The target is a putative pterin-4-alpha-carbinolamine dehydratase from Roseobacteraceae.

Target sequence: MTESHSQSDLLDHKDLLAHMPKGWTLSETKDEMSKTFEFANFASAFGWMTHVALVSEKMNHHPQMLYTYRIVEATLTTHDAGGLTQKDIKLAHTMNEAAGHA

Starting minibinder: MKILELVKKILKKAAKENKDEFGAEEAVEKVLSNVETLSDEFGEEKFYKVFPILVEIFYVILDNRKNGKNPGDIKIKVDFDYYTFEPIR

In silico complex, binder last:
Amino acid sequence: MTESHSQSDLLDHKDLLAHMPKGWTLSETKDEMSKTFEFANFASAFGWMTHVALVSEKMNHHPQMLYTYRIVEATLTTHDAGGLTQKDIKLAHTMNEAAGHA
Amino acid sequence: MKILELVKKILKKAAKENKDEFGAEEAVEKVLSNVETLSDEFGEEKFYKVFPILVEIFYVILDNRKNGKNPGDIKIKVDFDYYTFEPIR
């Protein structure tokens, strides 16, 4: 089955601007968004990644992370849709909340 | 849950071997708290998929510190969508 429902889930630019979670930035091609999370130490970064990884499995929607000790650069997109969907927005909010960036 | 007991053993052993030099014991506590809070919601199956990647990241960081490298000397690209783990410079 094709993922046509995923393409219909694409957020347009106006919806993205209205719902962009705090501190997240849109890529130049507008099909990804990213945020750099900086933690006080390794323990906080690792704990946060564990929390996010478990939530991601619950949602069946997963981020890409570039980890450097206590800094994590997270990138979100919905590959099947070719861009950003509500799943990306929901996961980004969860990531902010887990990091205390409400 | 049996996997949670295994996680506790592995991470606590690693923290003791490093004498908590960089907060490894605190990291273990945060991981265990998150796992306990979330494991009842998700069930054991989802945890089996995530845990191996987290353990690998944990041990890469510990090994890097044991070899006297600065914390920022290694970057780790983690892709949970494809379950890949790649240390990069």

All structures and effects on binding here come from computation, not experiment.

## Variant 1: L38K, L54R

Judged against the starting design, L38K with L54R weakens predicted binding. Binder L38, on helix 2, lies against target H51 and L54, while binder L54, on helix 3, meets target F46 and T50. The variant cannot be placed reliably, possibly because burying charges on this largely nonpolar helix face is costly.

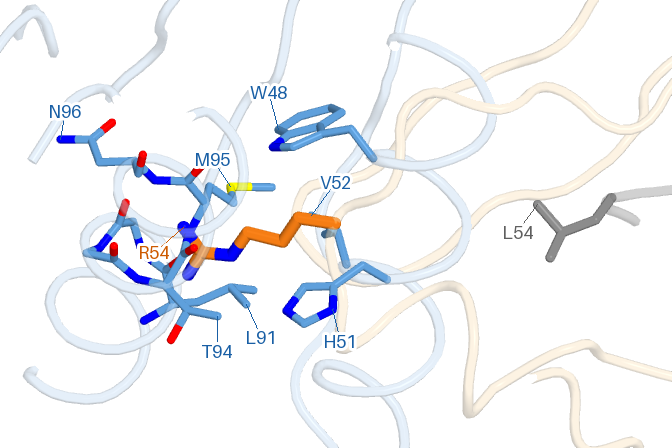
L54R overlaid on the earlier pose, with the old side chain gray, the new one orange and target residues, including W48, H51 and V52, blue. Dashes in these pictures mark polar contacts in a single prediction; the description keeps to bonds found in a majority of the models.

## Variant 2: D81E

For the binder carrying D81E, predicted association is favored over the starting design. This loop aspartate only grazes target H62 and H79. Glutamate, one methylene longer, rests against H62 and hydrogen bonds to H79, so reach probably explains the gain. This becomes the current lead.

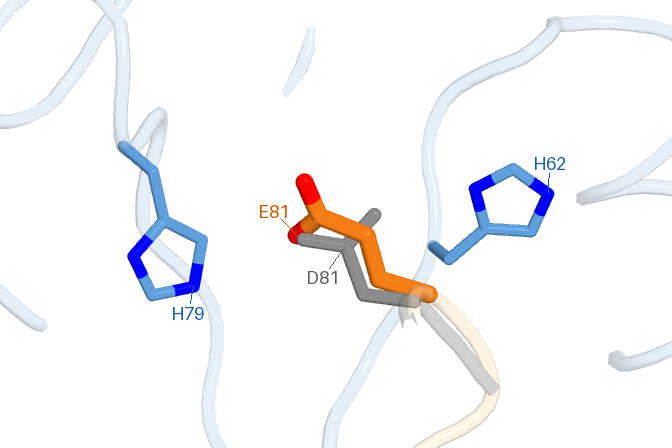
D81E beside target H62 and H79.

## Variant 3: F47Y

When F47Y is modeled, the complex is about as stable as the current lead's. The helix 3 ring keeps its contact with target L54 and adds E57, while binder I57 picks up target M49. These additions bring no evident benefit, and F47 stays.

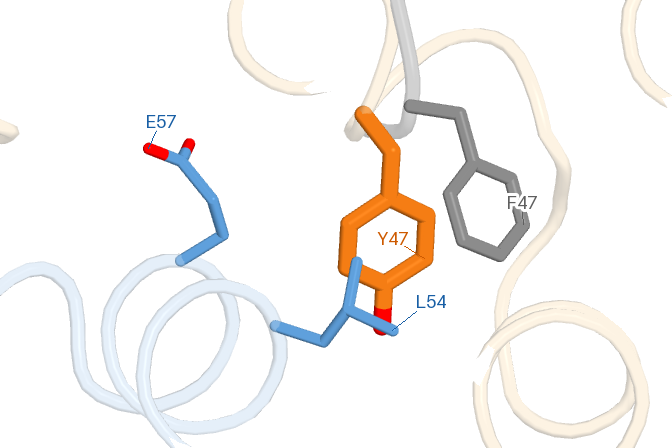
F47Y with target L54 and E57.

## Variant 4: L38M, I61M, E81G

With L38M, I61M and E81G applied, binding is expected to fall. No dependable pose emerges. Glycine cannot make the side-chain hydrogen bond to target H79, and methionine may fit target F42 and Y67 less well than binder I61 does, but the three effects cannot be separated.

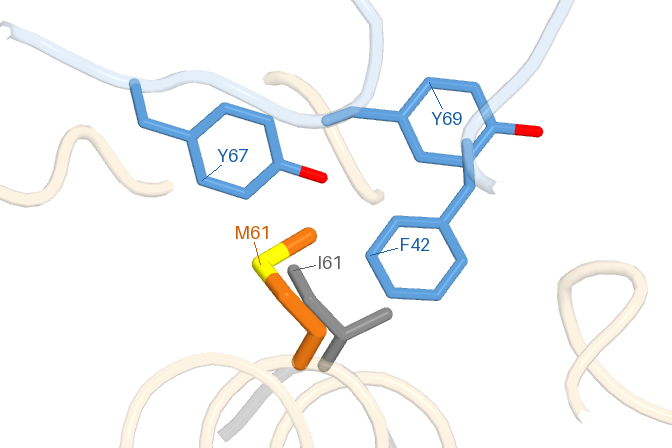
I61M near target F42, Y67 and Y69.

## Variant 5: E26I

With E26I, the binder is predicted to grip the target less well. On helix 2, E26 touches target A43, whereas isoleucine finds no consistent partner. A short, branched side chain may simply lack the reach, making its extra hydrophobicity useless.

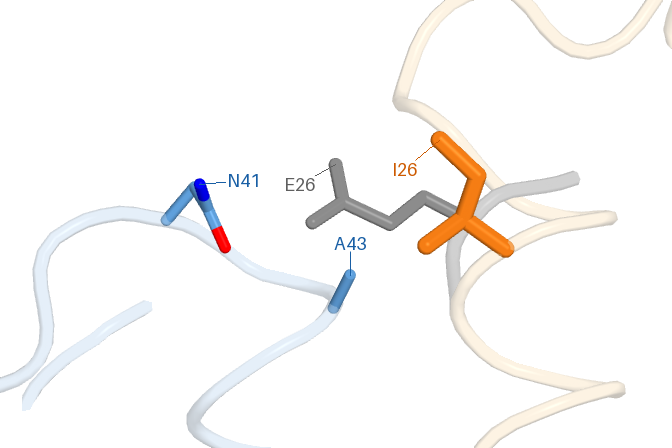
E26I near target N41 and A43.

## Variant 6: F80M

Compared with the current lead, F80M diminishes predicted binding. Both loop residues sit among target A53, H62, P63 and M65 and keep a backbone hydrogen bond to P63. A flat, rigid ring probably fills this pocket better, and a new salt bridge from binder K49 to target E57 does not compensate.

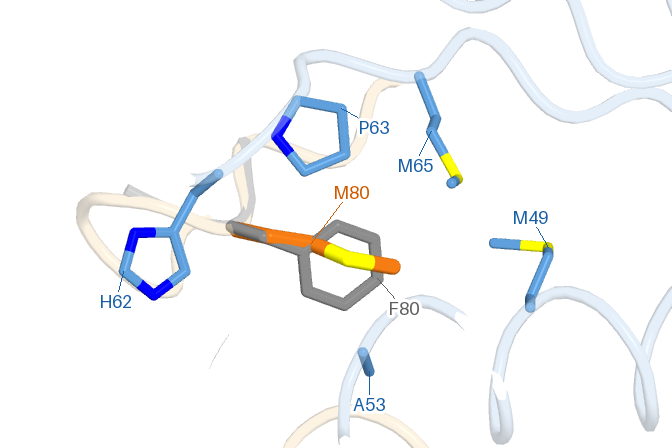
F80M among target A53, H62, P63 and M65.

## Variant 7: F80I

For the binder carrying F80I, modeled association is disfavored relative to the current lead. Its placement is uncertain, so the new contacts are unknown. Isoleucine is shorter than phenylalanine and branches near the backbone, suggesting that the pocket around target P63 needs shape as well as hydrophobicity.

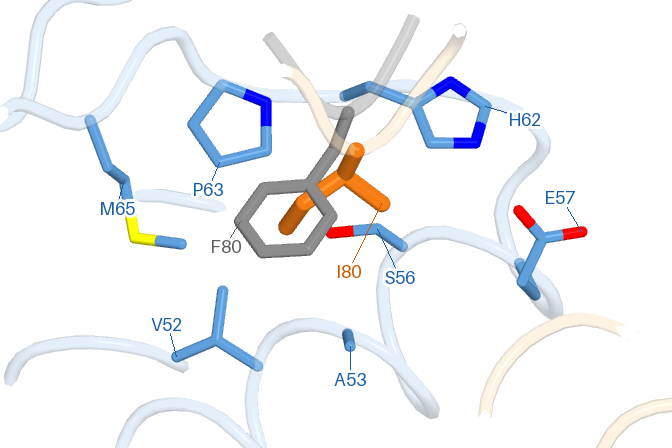
F80I with target residues including A53, H62, P63 and M65.

## Variant 8: L54F

Modeling L54F leaves the stability of the complex essentially unchanged. The ring retains the leucine's contacts with target F46 and T50 and extends to M49 and A53. There seems to be room for a larger nonpolar group but no reward for it, so leucine stays.

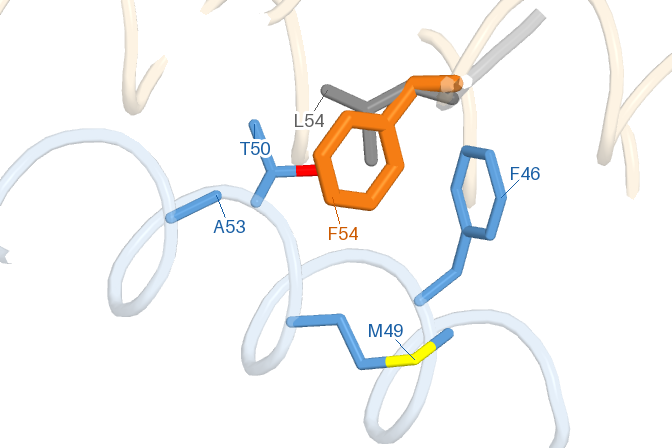
L54F against target F46, M49, T50 and A53.

## Variant 9: N34S, L38T, L54H

With N34S, L38T and L54H applied, predicted binding is greatly reduced. In the current lead, binder N34 hydrogen bonds to the backbone of target G47 and leans on H51. The variant has no trustworthy pose. Serine may be too short for that bond, and replacing both leucines with more polar residues probably weakens packing along the target helix.

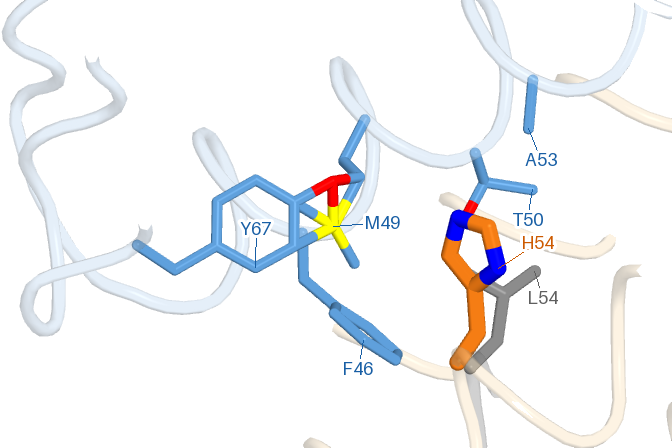
L54H with target F46, M49, T50, A53 and Y67.

## Variant 10: F42L

With F42L, the binder grips the target better in the model. This helix 2 position shifts from target L54 and K58 to E57 and K58. Elsewhere, binder K75 gains target L66, and binder L54 loses target F46. The smaller side chain may let the binder settle differently, though the contacts give no clear explanation. F42L joins the current lead.

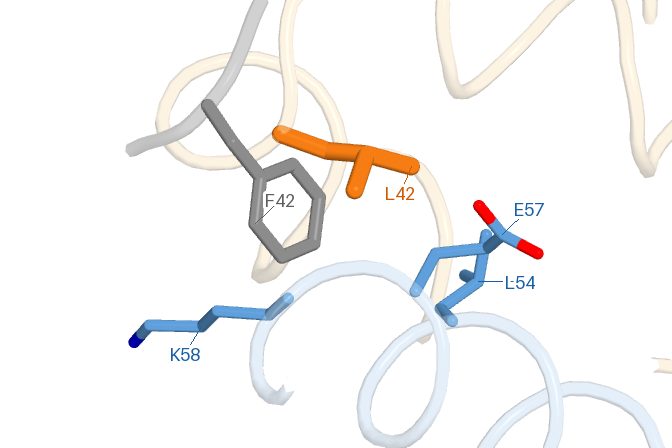
Binder F42L beside target L54, E57 and K58.

## Variant 11: L38M, G72K, K77L

Judged against the current lead, L38M, G72K and K77L together improve predicted binding. M38 reaches target V55 as well as L54, while K72 only brushes target T68 and Y69. On strand 1, L77 keeps target Q64 and adds L66, a natural partner for leucine. Binder L62 also gains target F42. Broader nonpolar packing is a plausible cause, but no single mutation can take the credit. All three carry forward.

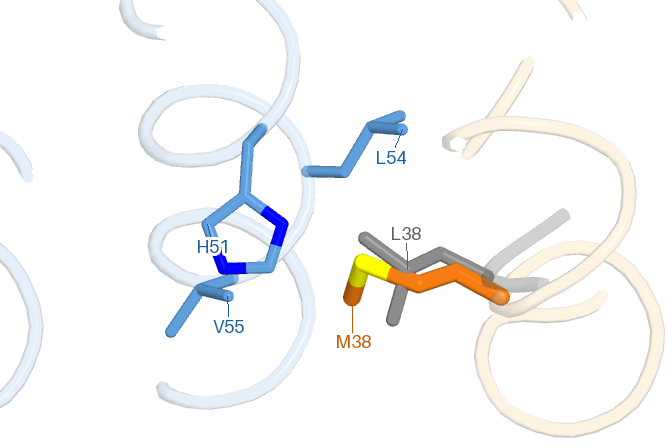
L38M beside target H51, L54 and V55.

## Variant 12: L54V, I76F

For the binder carrying L54V and I76F, computed association is strongly disfavored. V54 keeps target T50 but trades A53 for F46. On strand 1, F76 preserves both the backbone pairing and the packing with target Y67, while binder L62 loses target F42. Less bulk on the helix and more on the strand may disturb the fit, though the contacts hardly account for so large a drop.

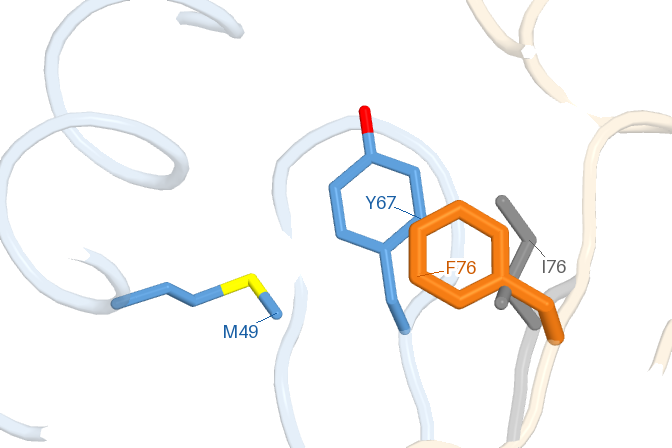
I76F with target M49 and Y67.

## Variant 13: F80M

When F80M is modeled on the updated lead, the complex is sharply destabilized. Methionine again keeps the pocket contacts, but binder N34 loses a hydrogen bond to target H51, and binder I88 leaves target L66. The ring may help position distant parts of the interface.

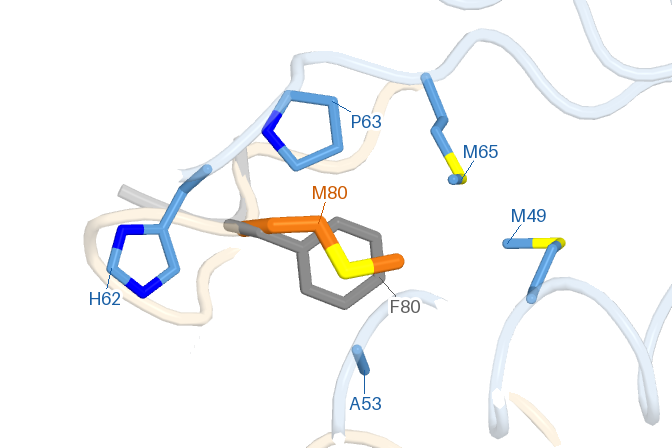
F80M with target M49, A53, H62, P63 and M65.

## Variant 14: I61L

With I61L applied, binding is expected to drop steeply. Either isomer on helix 3 touches target F42 and Y67, but contacts shift elsewhere. Some are gained, while binder N34 loses its bond to the target G47 backbone and binder F47 parts from target L54. Isoleucine's branching probably matters to how the helices sit.

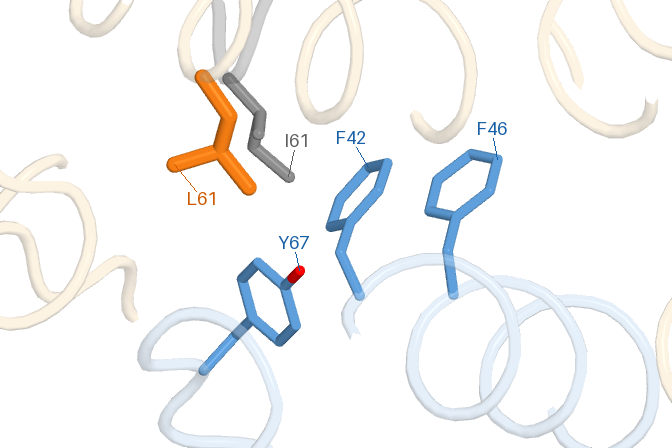
I61L among target F42, F46 and Y67.

## Variant 15: M38L, L62M

With M38L and L62M, the predicted grip on the target tightens. Position 38 returns to leucine, keeping target L54 and giving up V55. On helix 3, M62 maintains the contact with target F42, and neighboring I61 gains target F46. A closer fit around these rings may be responsible, although neither mutation is tested alone. Both enter the current lead.

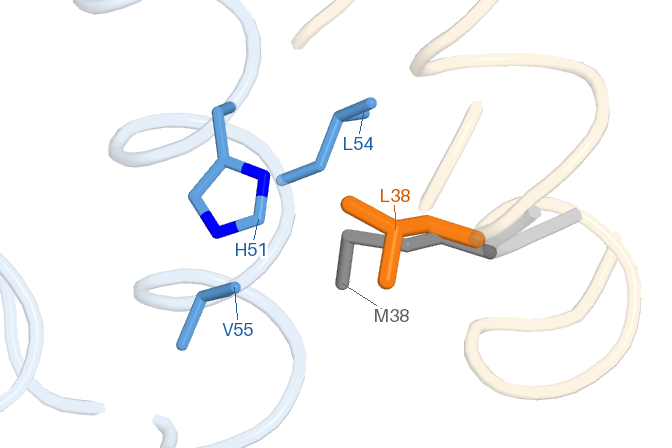
M38L beside target H51, L54 and V55.

## Variant 16: V31A, L38M, I61L

Relative to the current lead, V31A, L38M and I61L greatly diminish predicted binding. A31 still touches target F46 and T50 with a smaller side chain, and M38 regains target V55. Binder positions 57 and 61 both lose target F46, although binder L54 picks it up. I61L is a likely contributor, given its effect alone.

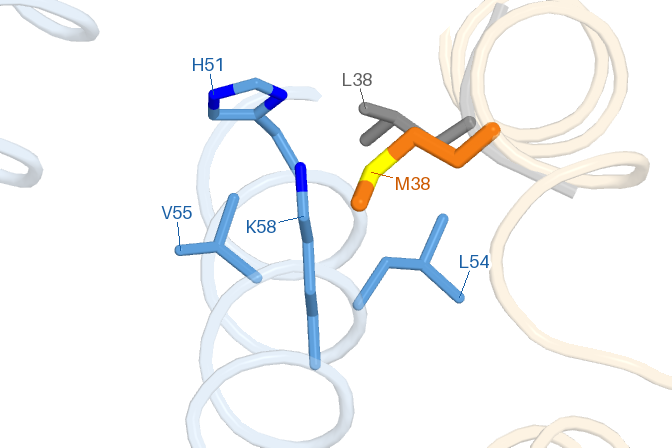
L38M with target H51, L54, V55 and K58.

## Variant 17: A27M, L54M, K75R

For the binder carrying A27M, L54M and K75R, modeled association is less favorable than for the current lead. M27 adds target F46 to F42 and A43, M54 exchanges target A53 for F46 and M49, and R75 stays on target T68. Meanwhile, binder L42 and V50 lose target E57. Crowding around target F46 could be shifting the helices.

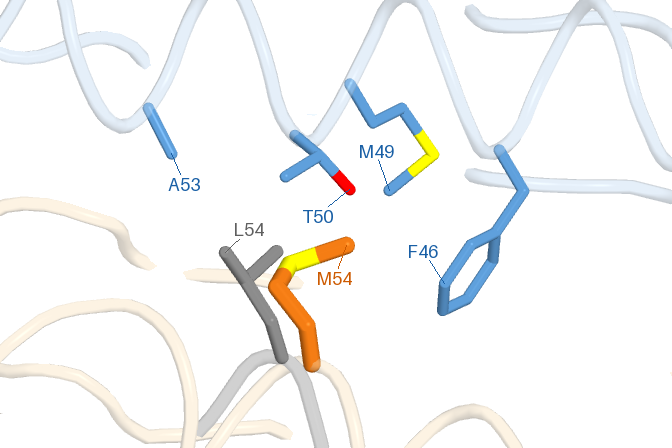
L54M against target F46, M49, T50 and A53.

## Variant 18: F80M

When F80M is modeled on this lead, the complex is destabilized. The pocket contacts and backbone bond persist, but adjacent binder E81 loses its hydrogen bond to target H79. Since the side effects differ across all three backgrounds, the missing ring is the likeliest common cause.

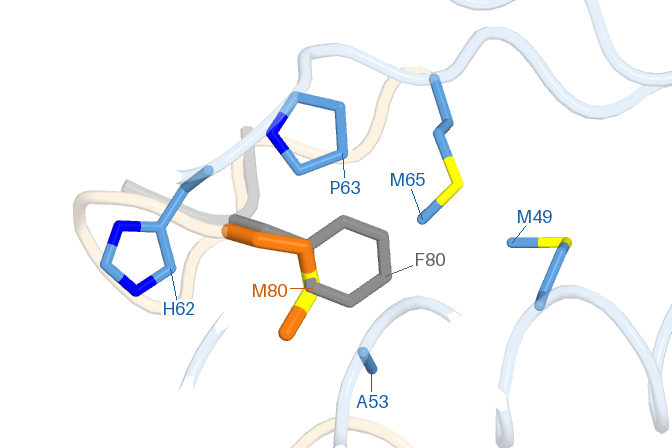
F80M among target M49, A53, H62, P63 and M65.

## What this target wants

The best design is variant 15, predicted to bind far better than the start. It carries D81E, F42L, G72K, K77L and L62M.

Final sequence: MKILELVKKILKKAAKENKDEFGAEEAVEKVLSNVETLSDELGEEKFYKVFPILVEIFYVIMDNRKNGKNPKDIKILVDFEYYTFEPIR

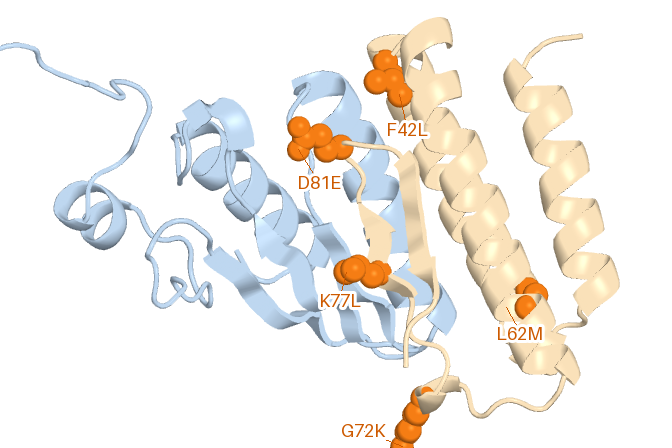
The final complex, with the target pale blue, the binder pale orange and side chains that differ from the start as orange spheres.

The predictions favor a nonpolar face on binder helices 2 and 3. A27, V31, I57, F58, I61 and M62 cover target F42 and F46, with isoleucine clearly preferred over leucine at 61. Binder position 54 accepts leucine or phenylalanine, 38 appears to tolerate leucine or methionine, and 42 does better with leucine than phenylalanine.

Beside the helices, binder I76 and V78 pair through their backbones with target Y67 and M65, and L77 covers target L66. The following loop favors phenylalanine at 80 for the pocket around target P63, and glutamate at 81 to reach target H79. The best model also keeps binder N34 bonded to target G47 and H51, binder E41 to target K58, and binder Y83 to target E57.

The predictions argue against methionine or isoleucine at binder position 80, leucine at 61 and isoleucine at 26. Charged or polar residues at 38 and 54, and L54V with I76F, also fare poorly, though only combinations support those warnings. Extra contacts alone do not reliably improve predicted binding, and side-chain shape seems to matter more.